# Reshaping a minibinder for thymidylate kinase

The target is thymidylate kinase from Teredinibacter turnerae.

Target sequence: MTGRFITVEGTEGVGKSTNLAFIEGFLRSRAIDVITTREPGGTPLAEELRELLLAKREEPVDACAELLMVFAARAQHLNQLVAPALARGQWVLCDRFTDATYAYQGAGRGLSLETISKLEFLVQGSLQPDITVWLDIDVRLGLERARARADLDRFEEEDVSFFERVRAGYRARAEEAPARFCRINAGQPLAQVQTDIQRALEAFL

Starting binder: RRFTREMARRILHRLAIFLDDDELAALYRVLHRGYQDPDATLDDVLRAIQEAFDDLRRERARAR

Computed backbone of the complex, before any changes:
């Protein structure tokens, strides 16, 4: 039996690292062989591409060049890690995937959705996550949590507007693929968030 | 060139997708300090970002 591909999505402040660990632990408690990975990254070459995307540079990075680097990392990750793992029956739990590209680069930054769609088809073919756990939070609440973590006293309103567009981008993706998306209210206390995640995963299993 | 709020927003909006919570917190701190410092240049801030990420990597490596 092929494994299942699970992705976790969300804006800042949703507790993604904690909830990834919870999901991994839950799946293993059900005797599921799962690996946890991230994008961009997950292989040596994909991690190098991540470093290029994060690198300090005064030179402006062209939007198309950025998308090509993101999808180059995704191609390497899918072909060298994700697809082989799924083929041998391992489940893959991935921290963000192509939905994040649509949400952040697309809706948030206004990069071409048509270009993203073409690159998605080129790199993924028909491959899609089996389930996407969308950790959804009110943008201001998420930014308040992030601000507290950074010990800052306020955020810029332009950043609120950006993350509102990102959140709307995730909503649009969920509306296009409602069977795949599981929306979780991440504004709740962590215990309730984890209860809701477990319930959604149990329904999927 | 002098580091501005607009430069900070562009950096944040480009990088946020790639960062976990600790990396994002570190980025927020560096950007905030940068645009409040009237003498900070873009190059100063870019170096500070790299240093902050390198520090996190070293901290995580020691914790293993």
């Amino acid at each position: 039996m092929t494994g299942r591909f699970i992705t976790v999505e969300g804006t800042e402040g949703v507790g993604k690292s904690t909830n990834l660990a919870f999901i991994e632990g839950f799946l293993r408690s059900r005797a599921i062989d799962v690996i946890t990975t991230r994008e961009p990254g997950g292989t040596p070459l994909a991690e190098e591409l991540r470093e290029l995307l994060l690198a300090k540079r005064e030179e402006p990075v062209d939007a198309c060049a950025e998308l090509l680097m993101v999808f180059a990392a995704r191609a390497q990750h899918l072909n060298q890690l994700v697809a082989p793992a799924l083929a041998r029956g391992q489940w893959v739990l991935c921290d963000r995937f192509t939905d994040a590209t649509y949400a952040y680069q697309g809706a948030g930054r206004g990069l071409s959705l048509e270009t993203i769609s073409k690159l998605e088809f080129l790199v993924q073919g028909s491959l899609q996550p089996d389930i996407t756990v969308w950790l959804d939070i009110d943008v201001r609440l998420g930014l308040e949590r992030a601000r507290a973590r950074a010990d800052l006293d306020r955020f810029e309103e332009e950043d609120v507007s950006f993350f509102e567009r990102v959140r709307a981008g995730y909503r649009a993706r969920a509306e296009e693929a409602p069977a795949r998306f599981c929306r979780i209210n991440a504004g709740q206390p962590l215990a309730q968030v984890q209860t809701d995640i477990q319930r959604a995963l149990e329904a999927f299993l | 060139r002098r580091f501005t709020r607009e430069m900070a927003r562009r950096i944040l909006h480009r990088l946020a997708i790639f960062l976990d919570d600790d990396e994002l917190a570190a980025l927020y701190r560096v950007l905030h300090r940068g645009y409040q410092d009237p003498d900070a240049t873009l190059d100063d801030v870019l170096r500070a970002i790299q240093e902050a990420f390198d520090d996190l990597r070293r901290e995580r490596a020691r914790a293993r």

Every structure here is computed, and every effect on binding is a judgement drawn from a predicted interface, not a measurement.

## 1. Ile17Gly, Leu46Gln, Arg57Lys

What do Ile17Gly, Leu46Gln and Arg57Lys do to the bound state? It is predicted to be greatly destabilised, so the starting binder remains the parent, the design we build on.

In that parent, Ile17 packs against the target's Ala100, Tyr104 and Gln105, Leu46 lies along target residues Lys56 to Glu58, and Arg57 pairs with target Glu51. The mutant cannot be placed reliably, so we cannot say which change matters.

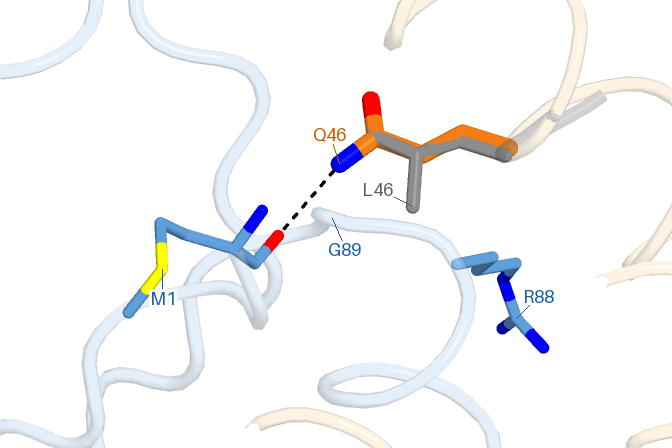
Leu46Gln near target Met1, Arg88 and Gly89, with the parent laid onto the new pose, the old side chain gray, the new orange and target residues blue. Only one of the repeated predictions is pictured each time, with dashes for its possible hydrogen bonds; the discussion ignores those that don't recur across predictions.

## 2. Ile17Gln, Glu23Trp

Do Ile17Gln and Glu23Trp loosen the binder's hold? Yes, the predicted hold is much weaker, and the parent stays.

Glutamine brings a polar amide where isoleucine met target Ala100 and Tyr104, while bulky tryptophan replaces an acid that grazed target Arg50. Either could be responsible, and no trustworthy pose emerges.

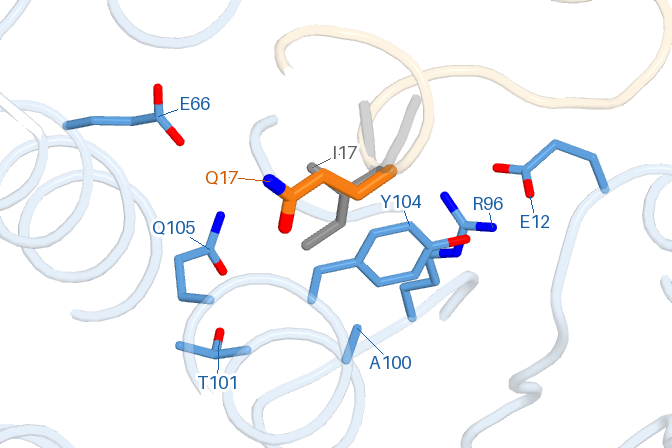
Ile17Gln among target Arg96, Ala100, Tyr104 and Gln105.

## 3. Ala16Ile, Tyr28Trp

Do Ala16Ile and Tyr28Trp favour binding or disfavour it? They are predicted to favour it, and this mutant becomes the parent.

Ile16 keeps alanine's contacts with target Tyr104 and Phe163 and adds Glu12 and Phe162, though a backbone hydrogen bond to Arg96 goes. Tyrosine rested on target Leu152; tryptophan also reaches Leu143, Ala146, Arg147, Ala150 and Phe155. Fuller nonpolar packing probably helps, but the credit belongs to the pair.

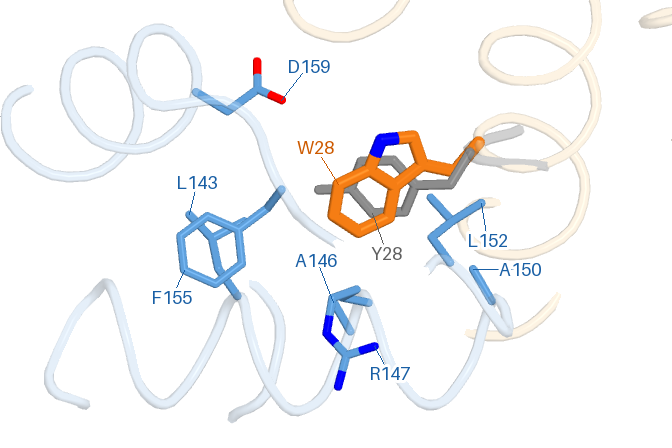
Tyr28Trp beside target Leu143, Ala146, Leu152 and Phe155.

## 4. Leu15Met, Leu24Ala, Leu46Gln

Should we expect Leu15Met, Leu24Ala and Leu46Gln to enhance affinity or reduce it? They are expected to enhance it, and all three carry forward.

Met15 and Gln46 keep their predecessors' contacts with target Leu54 and Lys56 respectively, while Ala24 largely withdraws from target Glu12. Elsewhere, binder Ile16 gains a backbone hydrogen bond to target Arg96, and binder Asp21 bonds to the backbone of target Ser17, though it nears the like-charged Glu12. Perhaps the binder settles in better overall.

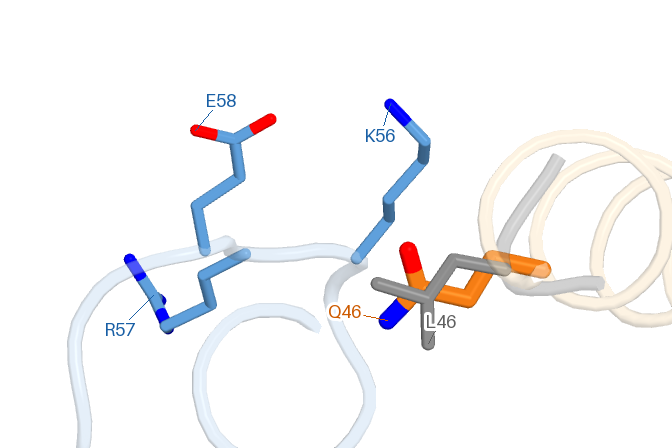
Leu46Gln alongside target Lys56, Arg57 and Glu58.

## 5. Arg9Asn, Ile16Ala, Glu59Ala

How does the bound state respond to Arg9Asn, Ile16Ala and Glu59Ala? The modelled complex is destabilised, so we keep the parent.

Arg9 lay against target Glu158, which asparagine only brushes. Ala16 retains the backbone bond to target Arg96 but gives up packing with Glu12, Tyr104 and Phe163. Binder position 59 has no lasting contact either way. Lost packing is a plausible cause, though no swap is isolated.

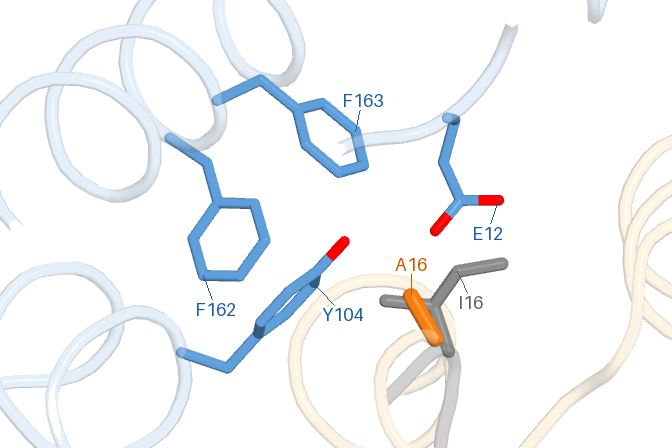
Ile16Ala facing target Glu12, Tyr104, Phe162 and Phe163.

## 6. Arg9His, Arg10Glu

Do Arg9His and Arg10Glu reduce the hold on the target? No, the computed hold is about the same, and neither swap is kept.

His9 still touches target Glu158, reaches Glu156 and hydrogen-bonds to Asp159; binder position 10 stays unengaged. Hydrogen bonds lost at binder Arg14, Ile16 and Asp21 may offset the gain.

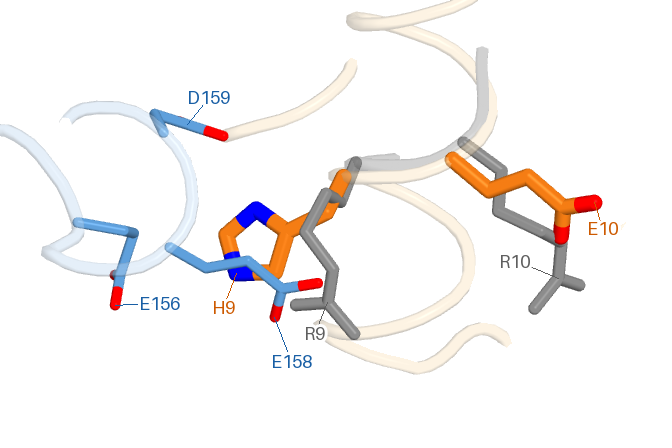
Arg9His and Arg10Glu with target Glu156, Glu158 and Asp159.

## 7. Arg14Glu, Ile17Asp

Is binding favoured or disfavoured by Arg14Glu and Ile17Asp? It is strongly disfavoured in the prediction, and the parent stands.

The parent's Arg14 bonds to the backbone of target Leu53, and its Ile17 sits against target Ala100 and Tyr104. Burying aspartate's charge there could be costly, but the mutant has no dependable pose to check.

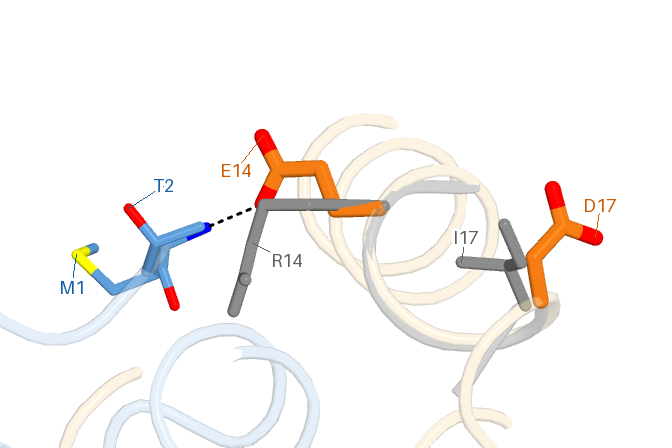
Arg14Glu and Ile17Asp near target Met1 and Thr2, with the parent overlaid on the new pose.

## 8. Phe18Ile, Ala25Val, Gln46Arg

Would Phe18Ile, Ala25Val and Gln46Arg raise affinity or lower it? They are expected to lower it sharply and are dropped.

Phe18 nestles among target Pro40, Leu53, Leu54 and Val70, a nonpolar pocket that isoleucine may fill poorly. Valine adds bulk where alanine met target Arg149 and Ala150, and arginine could repel target Lys56. With the mutant's placement uncertain, all three remain suspects.

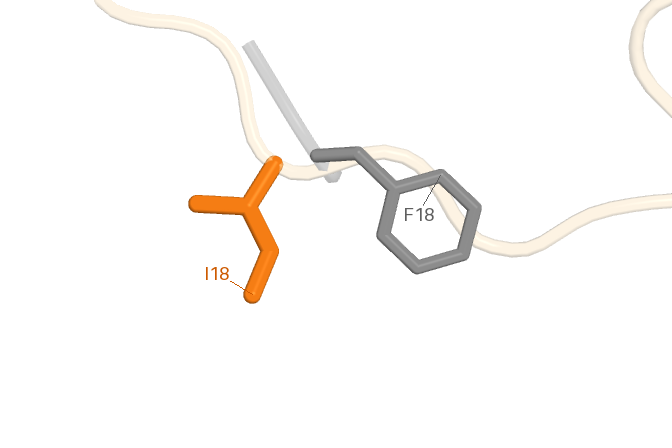
Phe18Ile, with the parent overlaid on the new pose and no target residue close enough to draw.

## 9. Ile16Arg, Asp21Glu, Arg29Met

How would you characterise the bound state after Ile16Arg, Asp21Glu and Arg29Met? It is predicted to be severely destabilised, leaving the parent in place.

Asp21 hydrogen-bonds to target Lys16 and Ser17 in the parent, and binder Arg29 touches target Ala150. No convincing pose survives. Arginine may be too long and charged for Ile16's largely aromatic surroundings, though its companions could contribute.

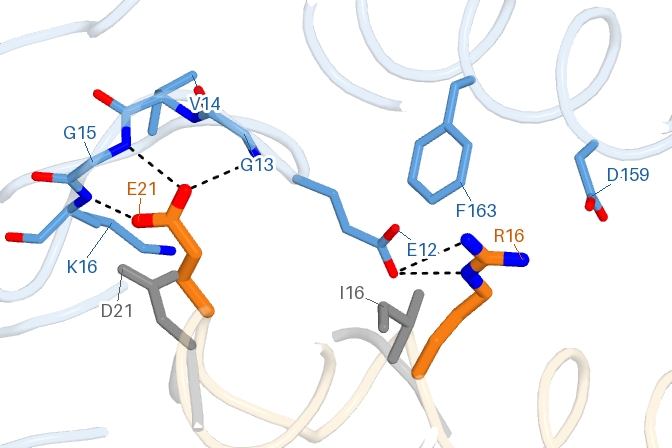
Asp21Glu and Ile16Arg near target Glu12, Lys16, Asp159 and Phe163.

## 10. Arg14Glu, Ile16Ala, Trp28Arg

Do Arg14Glu, Ile16Ala and Trp28Arg weaken the grip? No, the predicted grip hardly changes, and the parent is retained.

Glu14 loses the bond to target Leu53 but still touches Arg109, and Ala16 packs only against target Tyr104. Arg28 trades much of tryptophan's nonpolar packing for salt bridges to target Glu12 and Asp159, which may compensate. Since Arg14Glu is tolerated here, Ile17Asp looks the likelier problem in mutant 7.

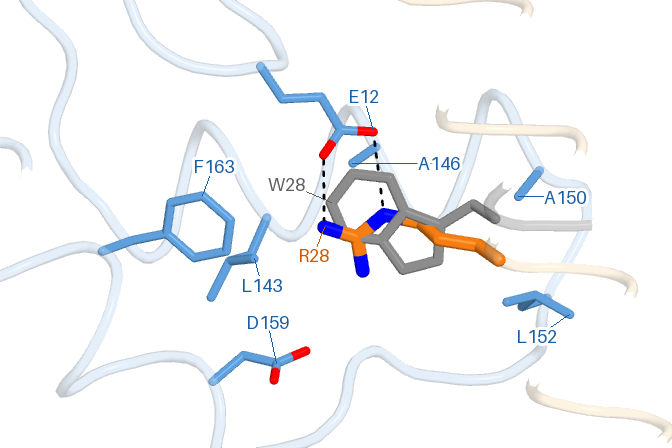
Trp28Arg among target Glu12, Ala146, Ala150 and Asp159.

## 11. Arg9His, Ile17Gly, Arg47Ser

Do Arg9His, Ile17Gly and Arg47Ser work for binding or against it? Slightly for it, by prediction, and this mutant becomes the parent.

His9 hydrogen-bonds to target Glu158 and Asp159, where arginine simply leaned on Glu158. Ser47 bonds to target Lys56, replacing an arginine with no steady partner. Gly17 surrenders side-chain packing but keeps its backbone bond to target Arg96. The new bonds may outweigh that loss. Notice that Ile17Gly also appeared in mutant 1: a swap's context matters.

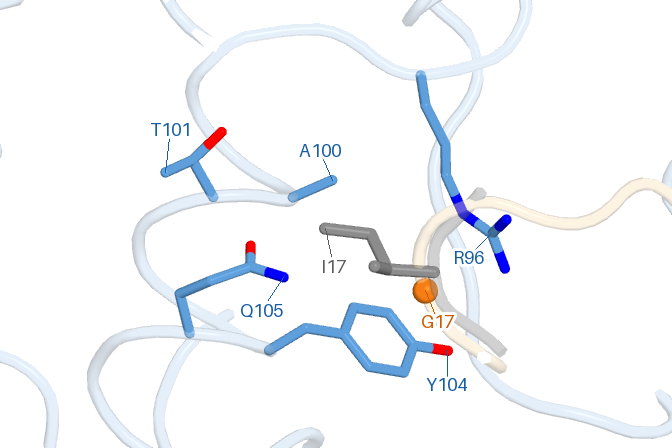
Ile17Gly beside target Arg96, Ala100, Tyr104 and Gln105.

## 12. His9Asn, Ile16Asn, Asp21Leu

Are His9Asn, Ile16Asn and Asp21Leu likely to enhance affinity or reduce it? A large reduction is expected, so none is adopted.

Leucine cannot reproduce Asp21's side-chain hydrogen bonds to target Lys16 and Ser17. Asn16 would bring polarity to the target's aromatic patch, and Asn9 may fall short of target Glu158 and Asp159. These are inferences from the parent, since the mutant's pose is unreliable.

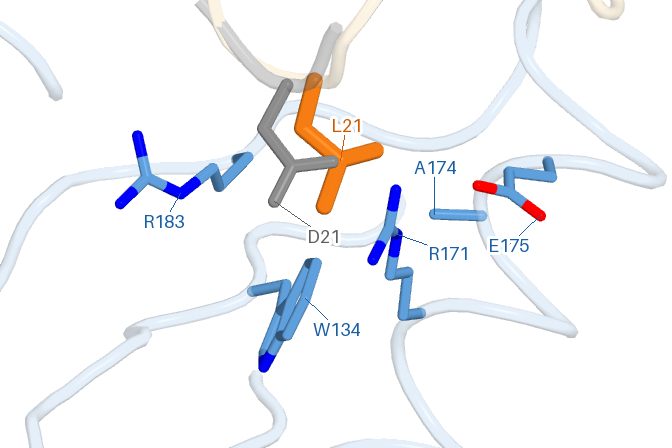
Asp21Leu near target Trp134, Arg171 and Glu175, with the parent overlaid on the new pose.

## 13. Asp20Gln, Arg29Phe

What becomes of the bound state with Asp20Gln and Arg29Phe? It is computed to be far less stable, and we stay with the parent.

Glutamine removes the charge that paired the binder's loop residue Asp20 with target Arg38. Phenylalanine puts a rigid ring where flexible Arg29 met target Ala150. Either might explain why no clear pose is found.

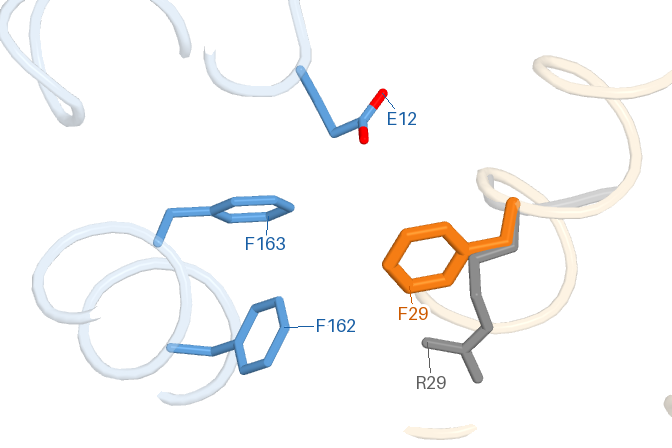
Arg29Phe near target Glu12, Phe162 and Phe163, with the parent overlaid on the new pose.

## 14. Ala24Arg, His32Phe, Gln46Glu

Does the hold suffer with Ala24Arg, His32Phe and Gln46Glu? Yes, the modelled hold weakens greatly, and the swaps are discarded.

Arginine may crowd the spot where Ala24 skimmed target Glu12. Phenylalanine cannot make His32's hydrogen bond to target Asp153. Glu46 might have suited its target neighbour Lys56, but without a credible pose we cannot separate the effects.

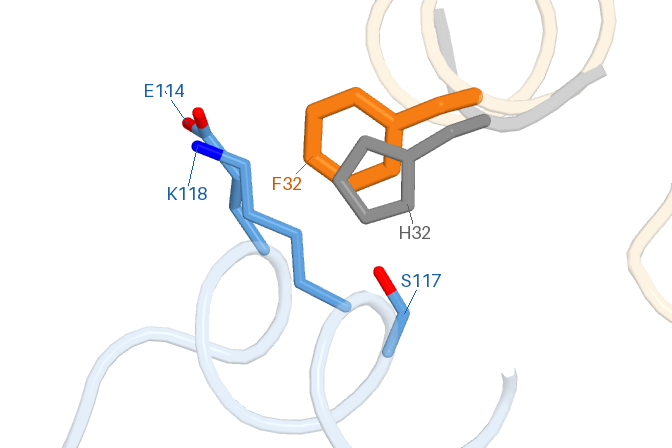
His32Phe near target Glu114, Ser117 and Lys118, with the parent overlaid on the new pose.

## 15. Ile16Ala, Asp21Glu

Do Ile16Ala and Asp21Glu favour binding or disfavour it? Neither, the prediction suggests, so the parent continues.

Ala16 loses target Glu12 and Phe162 but keeps Tyr104 and Phe163 and gains a backbone bond to Arg96. Glu21 still bonds to the backbone of target Lys16, exchanging hydrogen bonds to Ser17 for a salt bridge with Arg149. These look like even trades.

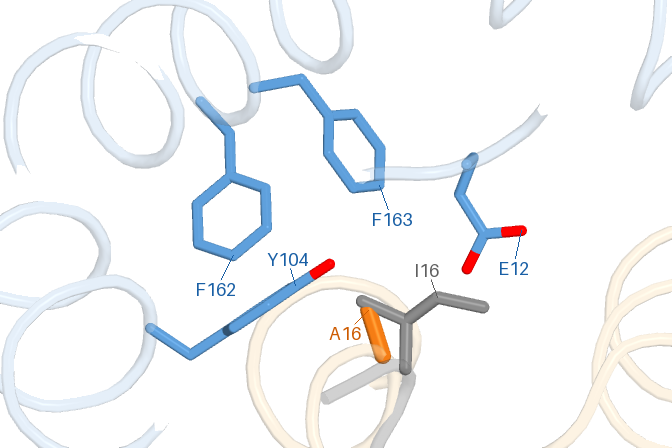
Ile16Ala against target Glu12, Tyr104, Phe162 and Phe163.

## 16. Ile16Val, Gln46Ser, Ser47Asn

Should affinity rise or fall with Ile16Val, Gln46Ser and Ser47Asn? It is expected to stay about level, and the parent is kept.

Valine preserves isoleucine's packing except with target Phe162, and its backbone bonds to Arg96. Ser46 still touches target Lys56, and Asn47 still hydrogen-bonds to it. Similar chemistry seems to do similar work.

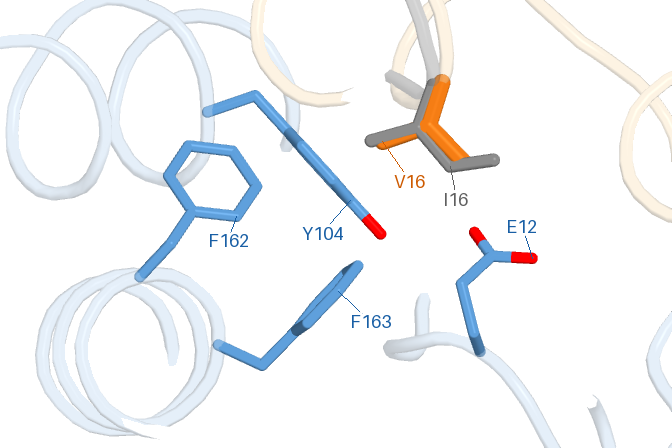
Ile16Val beside target Glu12, Tyr104, Phe162 and Phe163.

## What does this target want from a binder?

The best design is mutant 11, predicted to bind far better than the start. It carries Arg9His, Leu15Met, Ala16Ile, Ile17Gly, Leu24Ala, Tyr28Trp, Leu46Gln and Arg47Ser.

Final binder: RRFTREMAHRILHRMIGFLDDDEAAALWRVLHRGYQDPDATLDDVQSAIQEAFDDLRRERARAR

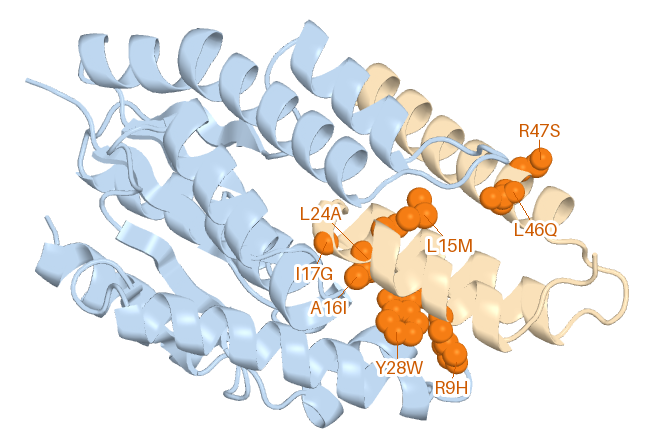
The final complex, with the target pale blue, the binder pale orange and side chains that differ from the start as orange spheres.

The predictions favour a nonpolar centre. On the binder's first helix, Phe18 fills the pocket around target Pro40 and Val70, while isoleucine, valine or alanine at position 16 meets target Tyr104. Binder position 17 bonds to target Arg96 through its backbone and can be isoleucine or, in some contexts, glycine. On the second helix, Trp28 covers target Leu143 and Leu152, although a salt-bridging arginine is tolerated in one combination.

Around that centre, the predictions favour matched polar groups: His9 at target Glu158 and Asp159, Asp20 at target Arg38, an acid at position 21 by target Lys16 and Ser17, and His32 at target Asp153. Neutral polar residues at binder positions 46 and 47 suit target Lys56.

They argue against polar or charged side chains at binder positions 16 and 17, losing the ring at 18, and removing the acids at 20 and 21. Replacing Arg29 or His32, or putting arginine at 24, also accompanies large predicted losses. Each warning rests on swaps made together, so none is established alone.